# Reshaping a minibinder against a Cyclonatronum antitoxin

The binder covers two neighboring surfaces of its target, a putative TIGR02293-family antitoxin component from Cyclonatronum. Its first strand pairs with a strand near the target's N-terminus, while its helix lies across several target helices.

Target sequence: MVHQIRPLMSDPKHINILEDTAVPYLSDKTSRKFLSMARNGLTISELNQLMESAPLTLSDWAHILCISERSLQRYQKSGHRFPVPESEKLLRIGQLFNKGRTVFGSDEKFFGWLKDRSAALGGESPLSLLDSIFGLDMVLDELMRIEHGVFA

Starting binder: MLVLSFLIRHKGKRYELYVEATPREEGGETIYDARVFLFRLSPSGERTYLSSLDLKANASSDDMFEFLMGVFAWQILRELRRRAEAAAAQ

In silico complex, binder last:
Amino acid sequence: MVHQIRPLMSDPKHINILEDTAVPYLSDKTSRKFLSMARNGLTISELNQLMESAPLTLSDWAHILCISERSLQRYQKSGHRFPVPESEKLLRIGQLFNKGRTVFGSDEKFFGWLKDRSAALGGESPLSLLDSIFGLDMVLDELMRIEHGVFA
Amino acid sequence: MLVLSFLIRHKGKRYELYVEATPREEGGETIYDARVFLFRLSPSGERTYLSSLDLKANASSDDMFEFLMGVFAWQILRELRRRAEAAAAQ
Repeated sequence: MVHQIRPLMSDPKHINILEDTAVPYLSDKTSRKFLSMARNGLTISELNQLMESAPLTLSDWAHILCISERSLQRYQKSGHRFPVPESEKLLRIGQLFNKGRTVFGSDEKFFGWLKDRSAALGGESPLSLLDSIFGLDMVLDELMRIEHGVFA
Repeated sequence: MLVLSFLIRHKGKRYELYVEATPREEGGETIYDARVFLFRLSPSGERTYLSSLDLKANASSDDMFEFLMGVFAWQILRELRRRAEAAAAQ
């Protein structure tokens, strides 16, 4: 018995590429979408879903957000909509995770790398640097070096 | 109805996650009811259906839903491949 194709195959509104040997380039349309999402603000429910996507602890997420675990737990109980700076950070973290998964080709390899101390990052783990936008940029740059070194 | 496509390369094989999703309001939140289809892509780009699943996600907009699907894409691929392997063994 041959597997059947689902009946209605419409053209996708959006095509997302989570593969490639090249660094994804952000278009003006993509940047505007992320700006709009950040200005609208992520909800705590959206953060919880992002947290479920990654094998990180509550403490790790509190570190990334520059808040206490107690504050994060309070938001989870009572609800919250994050202001622009935190929402922007969370969106960029999701983008970083997508890039890292693509570069390493597996969740286990990427998150293992994220947690391990790195000489290339001055003896800190990539994860420890994610409390700052500058640290996030350093981690992204290192991912790009790893990707290009694999192909060079 | 929102339709998304995620192209994923994994261990030398090319896959497509094709997503059909419909938002609905529930208790002051927007929930997307989604069905995700896994296709394998030939070198020429022809699709072979492998498996599908249903899922739900809370998202305040189509763009946020797309973002969340992206961060779950690898986990969804793993589950859909597992289902395809299970079906082929029957």

All structures and binding outcomes here come from computation, and none from measurement.

## 1. Positions 49 and 71

Phenylalanine goes in place of both Tyr49, which touches target His3 and Ile5, and helix residue Val71, which rests on target Leu50 and Gly94. Predicted binding is about unchanged. Phe49 keeps Ile5, and Phe71 also reaches target Ser53 and Phe97, so there seems to be room for a ring without obvious benefit.

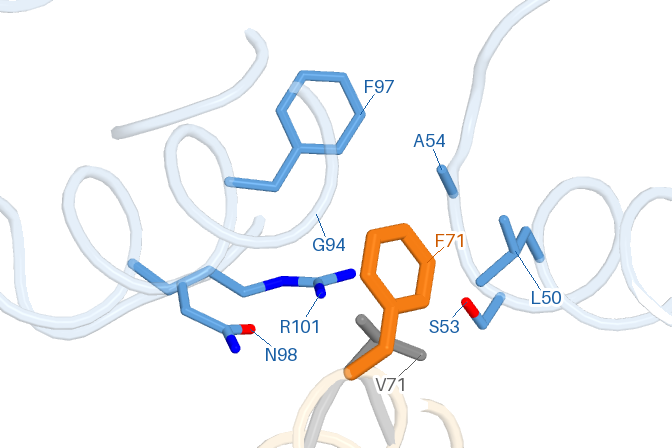
Phenylalanine in place of Val71 near target Leu50, Gly94 and Phe97, with the old side chain gray, the new one orange and target residues blue. These views use one predicted model apiece and draw its polar contacts as dashes; the text goes by what most predictions agree on, which may be fewer bonds.

## 2. Positions 67 and 71

This trial puts glutamate in place of Phe67, which nestles against target Phe34, Leu91 and Gly94, and alanine in place of Val71, beside target Leu50. The variant is predicted to bind far more weakly, with no reliable placement. Burying a charge among nonpolar residues is probably costly, and alanine fills less space.

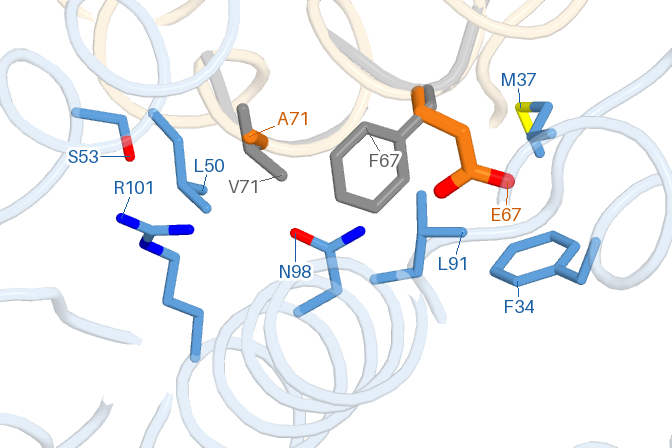
Glutamate at 67 and alanine at 71, overlaid on the earlier pose near target Phe34, Leu50 and Leu91.

## 3. Positions 14, 67 and 68

Phenylalanine goes in place of Arg14, which has no stable partner, and proline in place of both Phe67, in its nonpolar pocket, and Leu68, against target Gln49. The model predicts far weaker binding and cannot settle on an arrangement. Consecutive prolines likely break the helix, besides removing the ring.

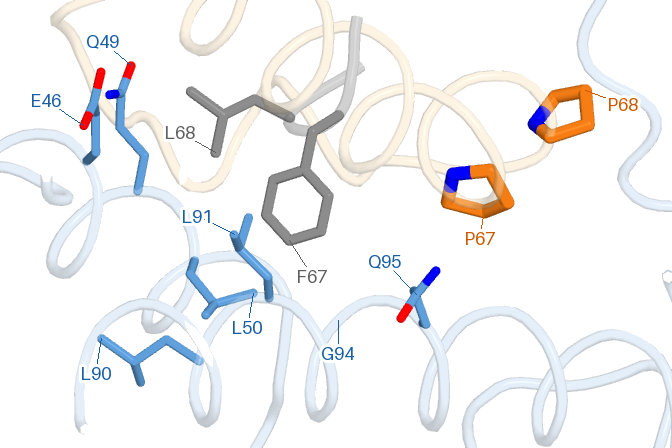
Prolines at 67 and 68, overlaid on the earlier pose near target Gln49, Leu50 and Leu91.

## 4. Positions 18 and 70

Here arginine goes in place of Tyr18, which touches target Met9 and hydrogen-bonds to the Ser10 backbone, and glutamine in place of Gly70, which grazes target Leu18 and Asn98. Predicted binding holds steady. Arg18 finds no lasting partner and Gln70 only brushes Asn98, suggesting the tyrosine's contacts are dispensable.

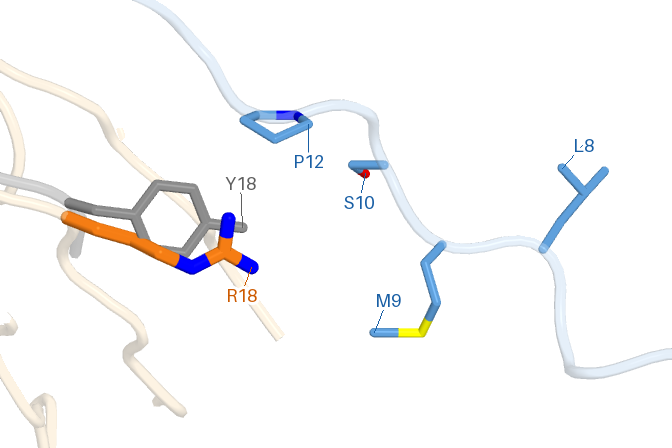
Arginine in place of Tyr18 near target Met9 and Ser10.

## 5. Positions 66, 67 and 72

The substitutions are arginine in place of Glu66, asparagine in place of Phe67 and valine in place of Phe72. Glu66 pairs with target Lys33, His14 and Asn16, Phe67 fills its pocket, and Phe72 covers target Gln49, Glu52 and Ser53. This design is predicted to bind far more weakly, and its position is uncertain. Losing both rings and facing Lys33 with a positive charge could each contribute.

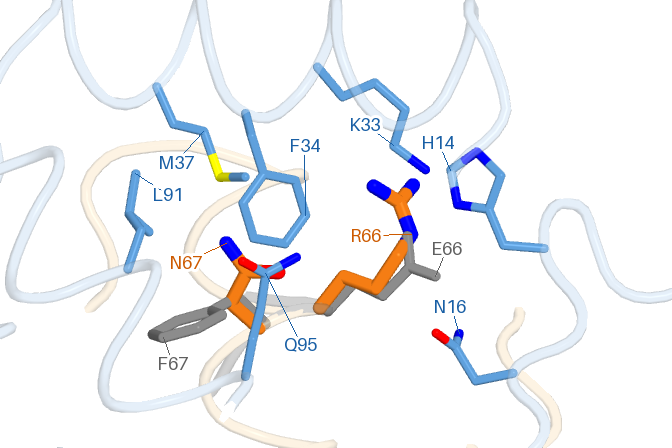
Arginine at 66 and asparagine at 67, overlaid on the earlier pose near target Lys33, Phe34 and Leu91.

## 6. Positions 7, 72 and 73

Methionine goes in place of Leu7, which touches target Ile15 and pairs with the Asn16 and Leu18 backbone. Isoleucine goes in place of both Phe72, over target Ser53, and Ala73, barely touching target Leu18. Weaker binding is predicted. Met7 meets target His14 and Asn16 but loses the backbone pairing, Ile72 only skims the surface, and Ile73 has no partner. Either loss may matter.

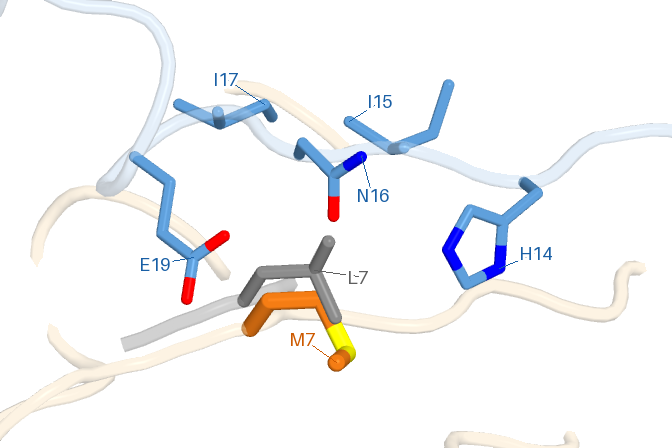
Methionine in place of Leu7 along target His14 to Ile17.

## 7. Positions 3, 6 and 7

The first strand takes leucine in place of Val3, tryptophan in place of Phe6 and threonine in place of Leu7. The originals touch target Pro12, Leu18 and Ile15, respectively. The prediction barely moves. Leu3 and Thr7 make only glancing contact, but Trp6 meets target Ile17 and bonds to the Ile15 backbone, perhaps compensating.

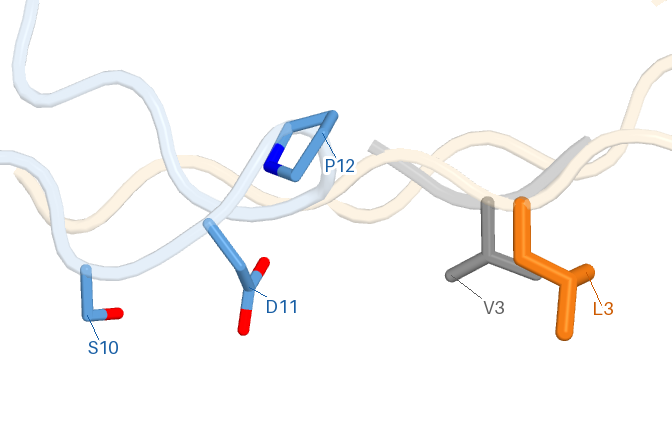
Leucine in place of Val3 near target Pro12.

## 8. Positions 7, 58 and 75

Arginine goes in place of Leu7, on the paired strand, and glutamate in place of Asn58, whose backbone bonds to target Gln49. Lysine goes in place of Gln75, which bonds to the target's Ser53 backbone. The result is predicted to bind more tightly and becomes the best design so far.

Arg7 extends the backbone pairing to target Glu19 and lies against Ile17. Glu58 adds a hydrogen bond to target Ser45, and Lys75 bonds to the target's Glu52 backbone. Longer pairing and the added bond are plausible causes, though no substitution is tested alone.

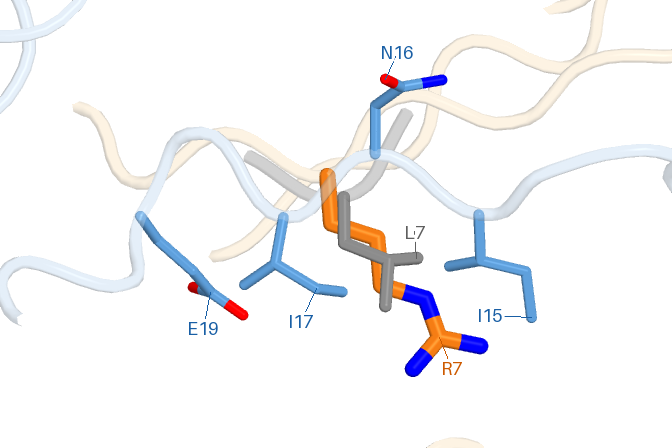
Arginine in place of Leu7 beside target Ile17 and Glu19.

## 9. Positions 63 and 66

Leucine goes in place of Asp63, which touches target Lys33 and Met37, and lysine in place of Glu66, the salt-bridge partner of Lys33. Predicted binding weakens. Leu63 keeps the same neighbors, but Lys66 has no steady contact and the binder shifts. Removing both acids from beside a lysine is the likely problem.

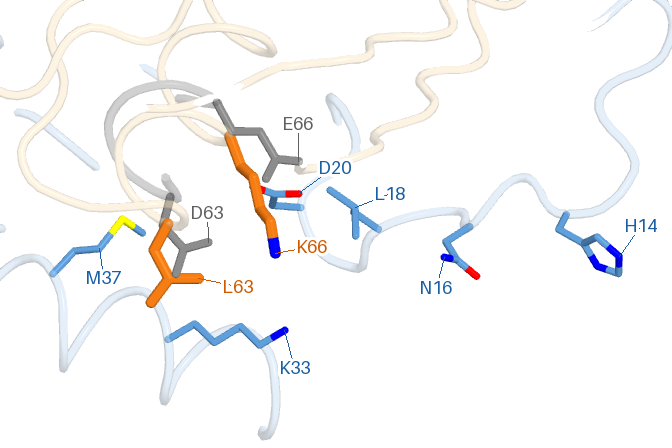
Leucine at 63 and lysine at 66 near target Lys33 and Met37.

## 10. Positions 68 and 72

This trial has glutamine in place of Leu68, against target Gln49, and leucine in place of Phe72, which spans target Gln49, Glu52 and Ser53. It is predicted to bind more weakly. Gln68 hydrogen-bonds to Gln49, while Leu72 retains only Ser53. The new bond apparently cannot repay the lost packing.

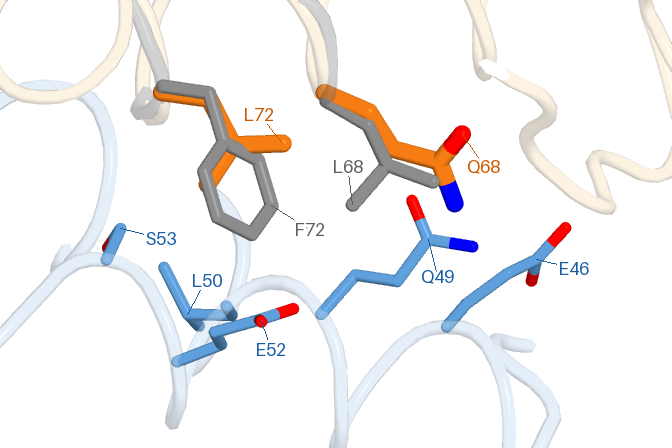
Glutamine at 68 and leucine at 72 near target Gln49 and Ser53.

## 11. Positions 71 and 72

Proline goes in place of Val71, now touching target Leu50, Ser53 and Gly94, and arginine in place of the neighboring Phe72. Much weaker binding is predicted. The binder moves, Pro71 loses the backbone bond to target Arg101, and Arg72 trades broad packing for a bond to target Gln49. Proline probably distorts the helix too.

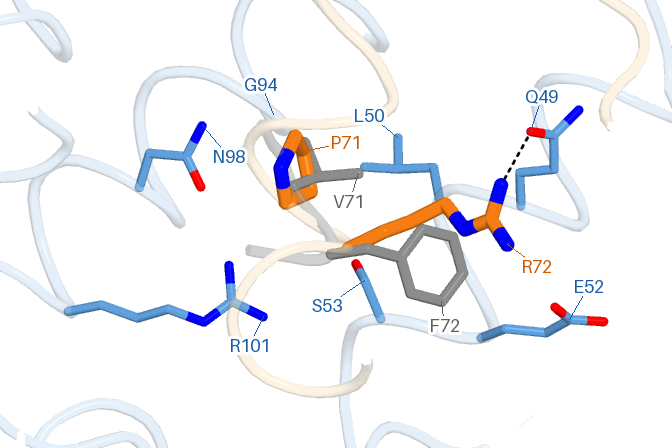
Proline at 71 and arginine at 72 near target Gln49, Leu50 and Arg101.

## 12. Positions 70 and 71

Serine goes in place of Gly70, which grazes target Asn98, and glutamine in place of Val71, over target Leu50 and Gly94. The model predicts tighter binding, making this the best design so far, with the trial 8 substitutions retained.

Ser70 hydrogen-bonds to Asn98. Gln71 keeps its packing on Leu50 and Gly94 while adding bonds to the Gly94 backbone and to target Arg101. Its carbon stem and polar tip seem suited to the rim of a nonpolar patch, though serine may share the credit.

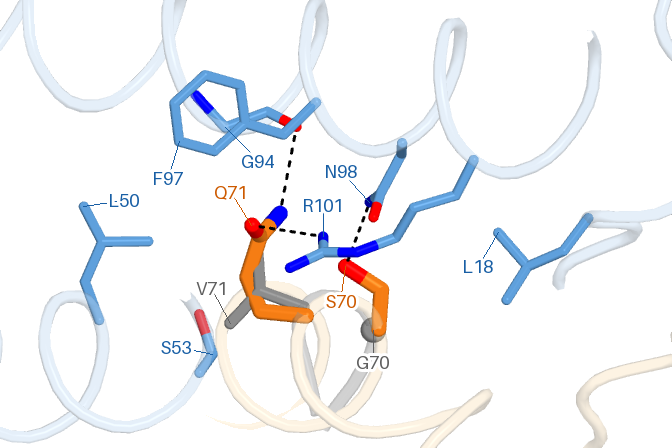
Serine at 70 and glutamine at 71 near target Gly94, Asn98 and Arg101.

## 13. Positions 18 and 49

Leucine goes in place of Tyr18, beside target Met9 and Ser10, and phenylalanine in place of Tyr49, on target Ile5. Predicted binding stays comparable. Leu18 switches to target Pro7 and Phe49 keeps Ile5, so neither hydroxyl appears necessary.

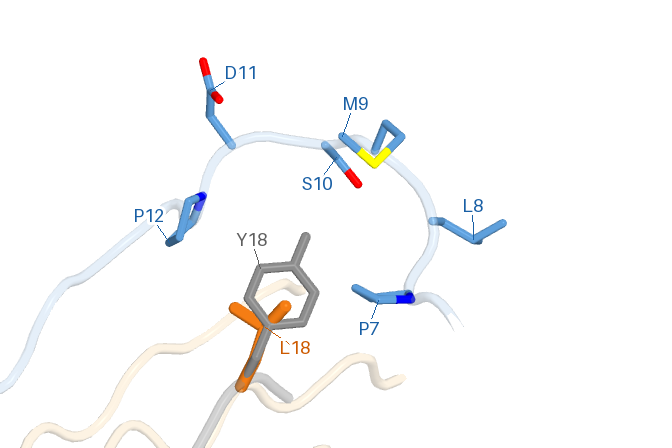
Leucine in place of Tyr18 near target Pro7 and Met9.

## 14. Positions 20, 49 and 75

The variant carries glutamine in place of Glu20, which brushes target Leu8, aspartate in place of Tyr49, on target Ile5, and alanine in place of Lys75, bonded to the target's Glu52 and Ser53 backbone. No real change is predicted. Asp49 grazes target Arg6 and the other two lose contact, which suggests that Lys75 was not the main contributor in trial 8.

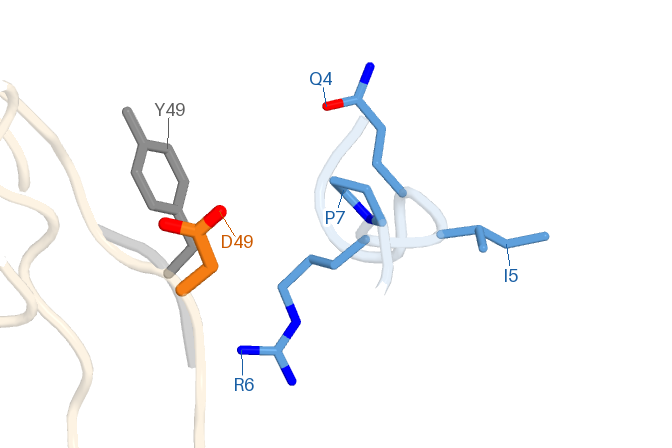
Aspartate in place of Tyr49 near target Ile5 and Arg6.

## 15. Positions 4 and 39

Phenylalanine goes in place of Leu4, against target His14, and threonine in place of Phe39, against target Met9. The variant is predicted to bind about as well. Neither new residue holds a contact, so these sites may be peripheral, although a new salt bridge from Lys75 to target Asp107 could offset the losses.

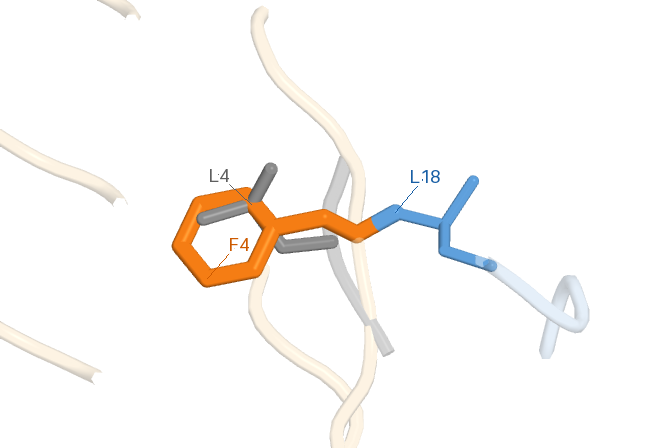
Phenylalanine in place of Leu4 near target Leu18, with the old binder overlaid on the new pose.

## 16. Positions 58, 73 and 75

Glutamine goes in place of both Glu58, bonded to target Ser45 and Gln49, and Ala73, near target Leu18. Valine goes in place of Lys75, by target Glu52 and Ser53. Predicted binding is weaker. Gln58 keeps its bonds, Gln73 has no partner and Val75 grazes target Asp107. The binder shifts and loses contacts at the start of its first strand, but the local changes do not explain why.

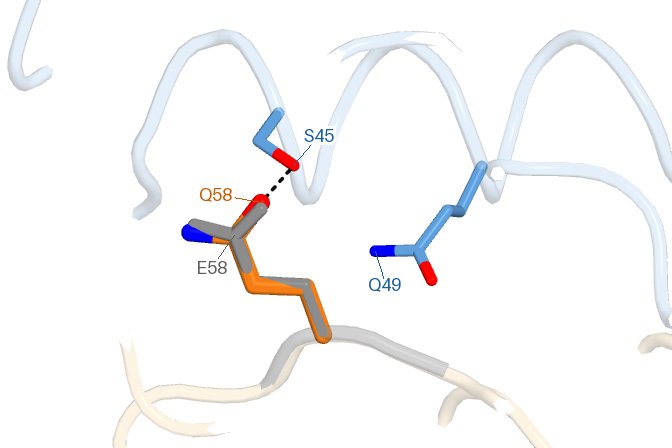
Glutamine in place of Glu58 near target Ser45 and Gln49, with the old binder overlaid on the new pose.

## 17. Positions 14 and 71

Glutamine goes in place of Arg14, now salt-bridged to target Glu19, and tyrosine in place of Gln71, bonded to target Gly94 and Arg101. This pair is predicted to bind more weakly. The bridge disappears. Tyr71 packs widely and bonds to the target's Leu50 backbone, but loses glutamine's side-chain bonds, and the binder shifts and sheds some strand pairing. Extra bulk seems a poor exchange for those polar contacts.

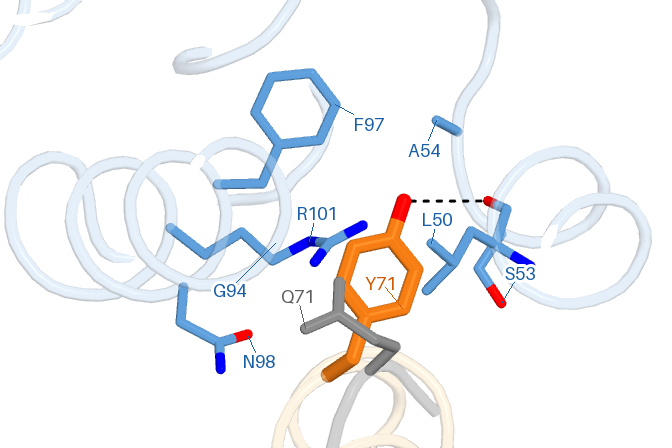
Tyrosine in place of Gln71 near target Leu50, Phe97 and Arg101.

## 18. Positions 18 and 75

Phenylalanine goes in place of Tyr18, by target Met9 and Ser10, and serine in place of Lys75, by target Glu52 and Ser53. Predicted binding is much the same. Phe18 keeps Met9 and Ser75 has no lasting contact, so the old hydrogen bonds again look optional.

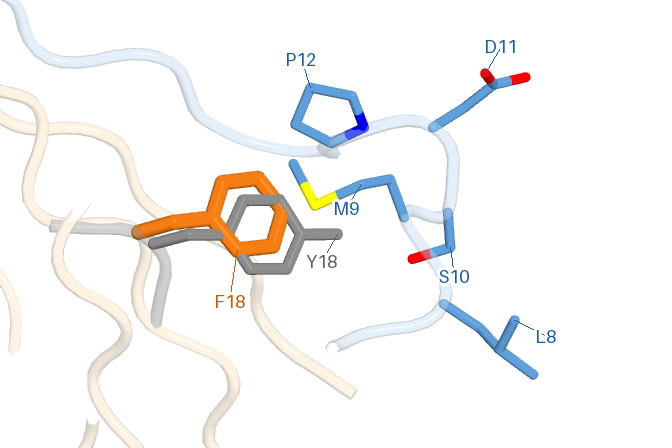
Phenylalanine in place of Tyr18 near target Met9 and Ser10.

## What this target wants from a binder

The best design overall comes from trial 12 and is predicted to bind far more tightly than the start. It carries Arg7, Glu58, Ser70, Gln71 and Lys75.

Final binder: MLVLSFRIRHKGKRYELYVEATPREEGGETIYDARVFLFRLSPSGERTYLSSLDLKAEASSDDMFEFLMSQFAWKILRELRRRAEAAAAQ

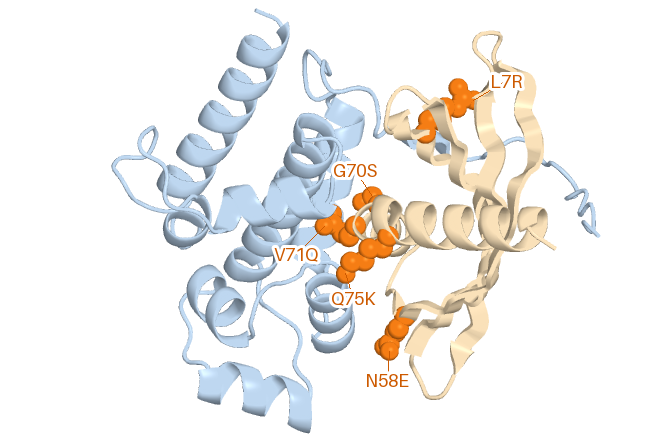
The final complex, with the target pale blue, the binder pale orange and side chains that differ from the start as orange spheres.

The predictions favor an intact helix with a nonpolar center. Binder Phe67 sits against target Phe34, Leu91 and Gly94, the untested Met64 lies beside it, and Leu68 and Phe72 cover the stretch from target Gln49 to Ser53. Every variant replacing Phe67 or Phe72 is predicted to bind more weakly, although each includes other substitutions.

Around that center, they favor polar groups with definite partners: acids at binder positions 63 and 66 for target Lys33, Glu58 for target Ser45, Ser70 for target Asn98, and Gln71 for target Gly94 and Arg101. They also favor a first strand that pairs as far as target Glu19, as it does with Arg7. Binder positions 18 and 49 tolerate varied side chains, and 75 accepts alanine or serine.

On these predictions, avoid prolines in the helix, polar residues at 67, positive charge at 66 and loss of the ring at 72.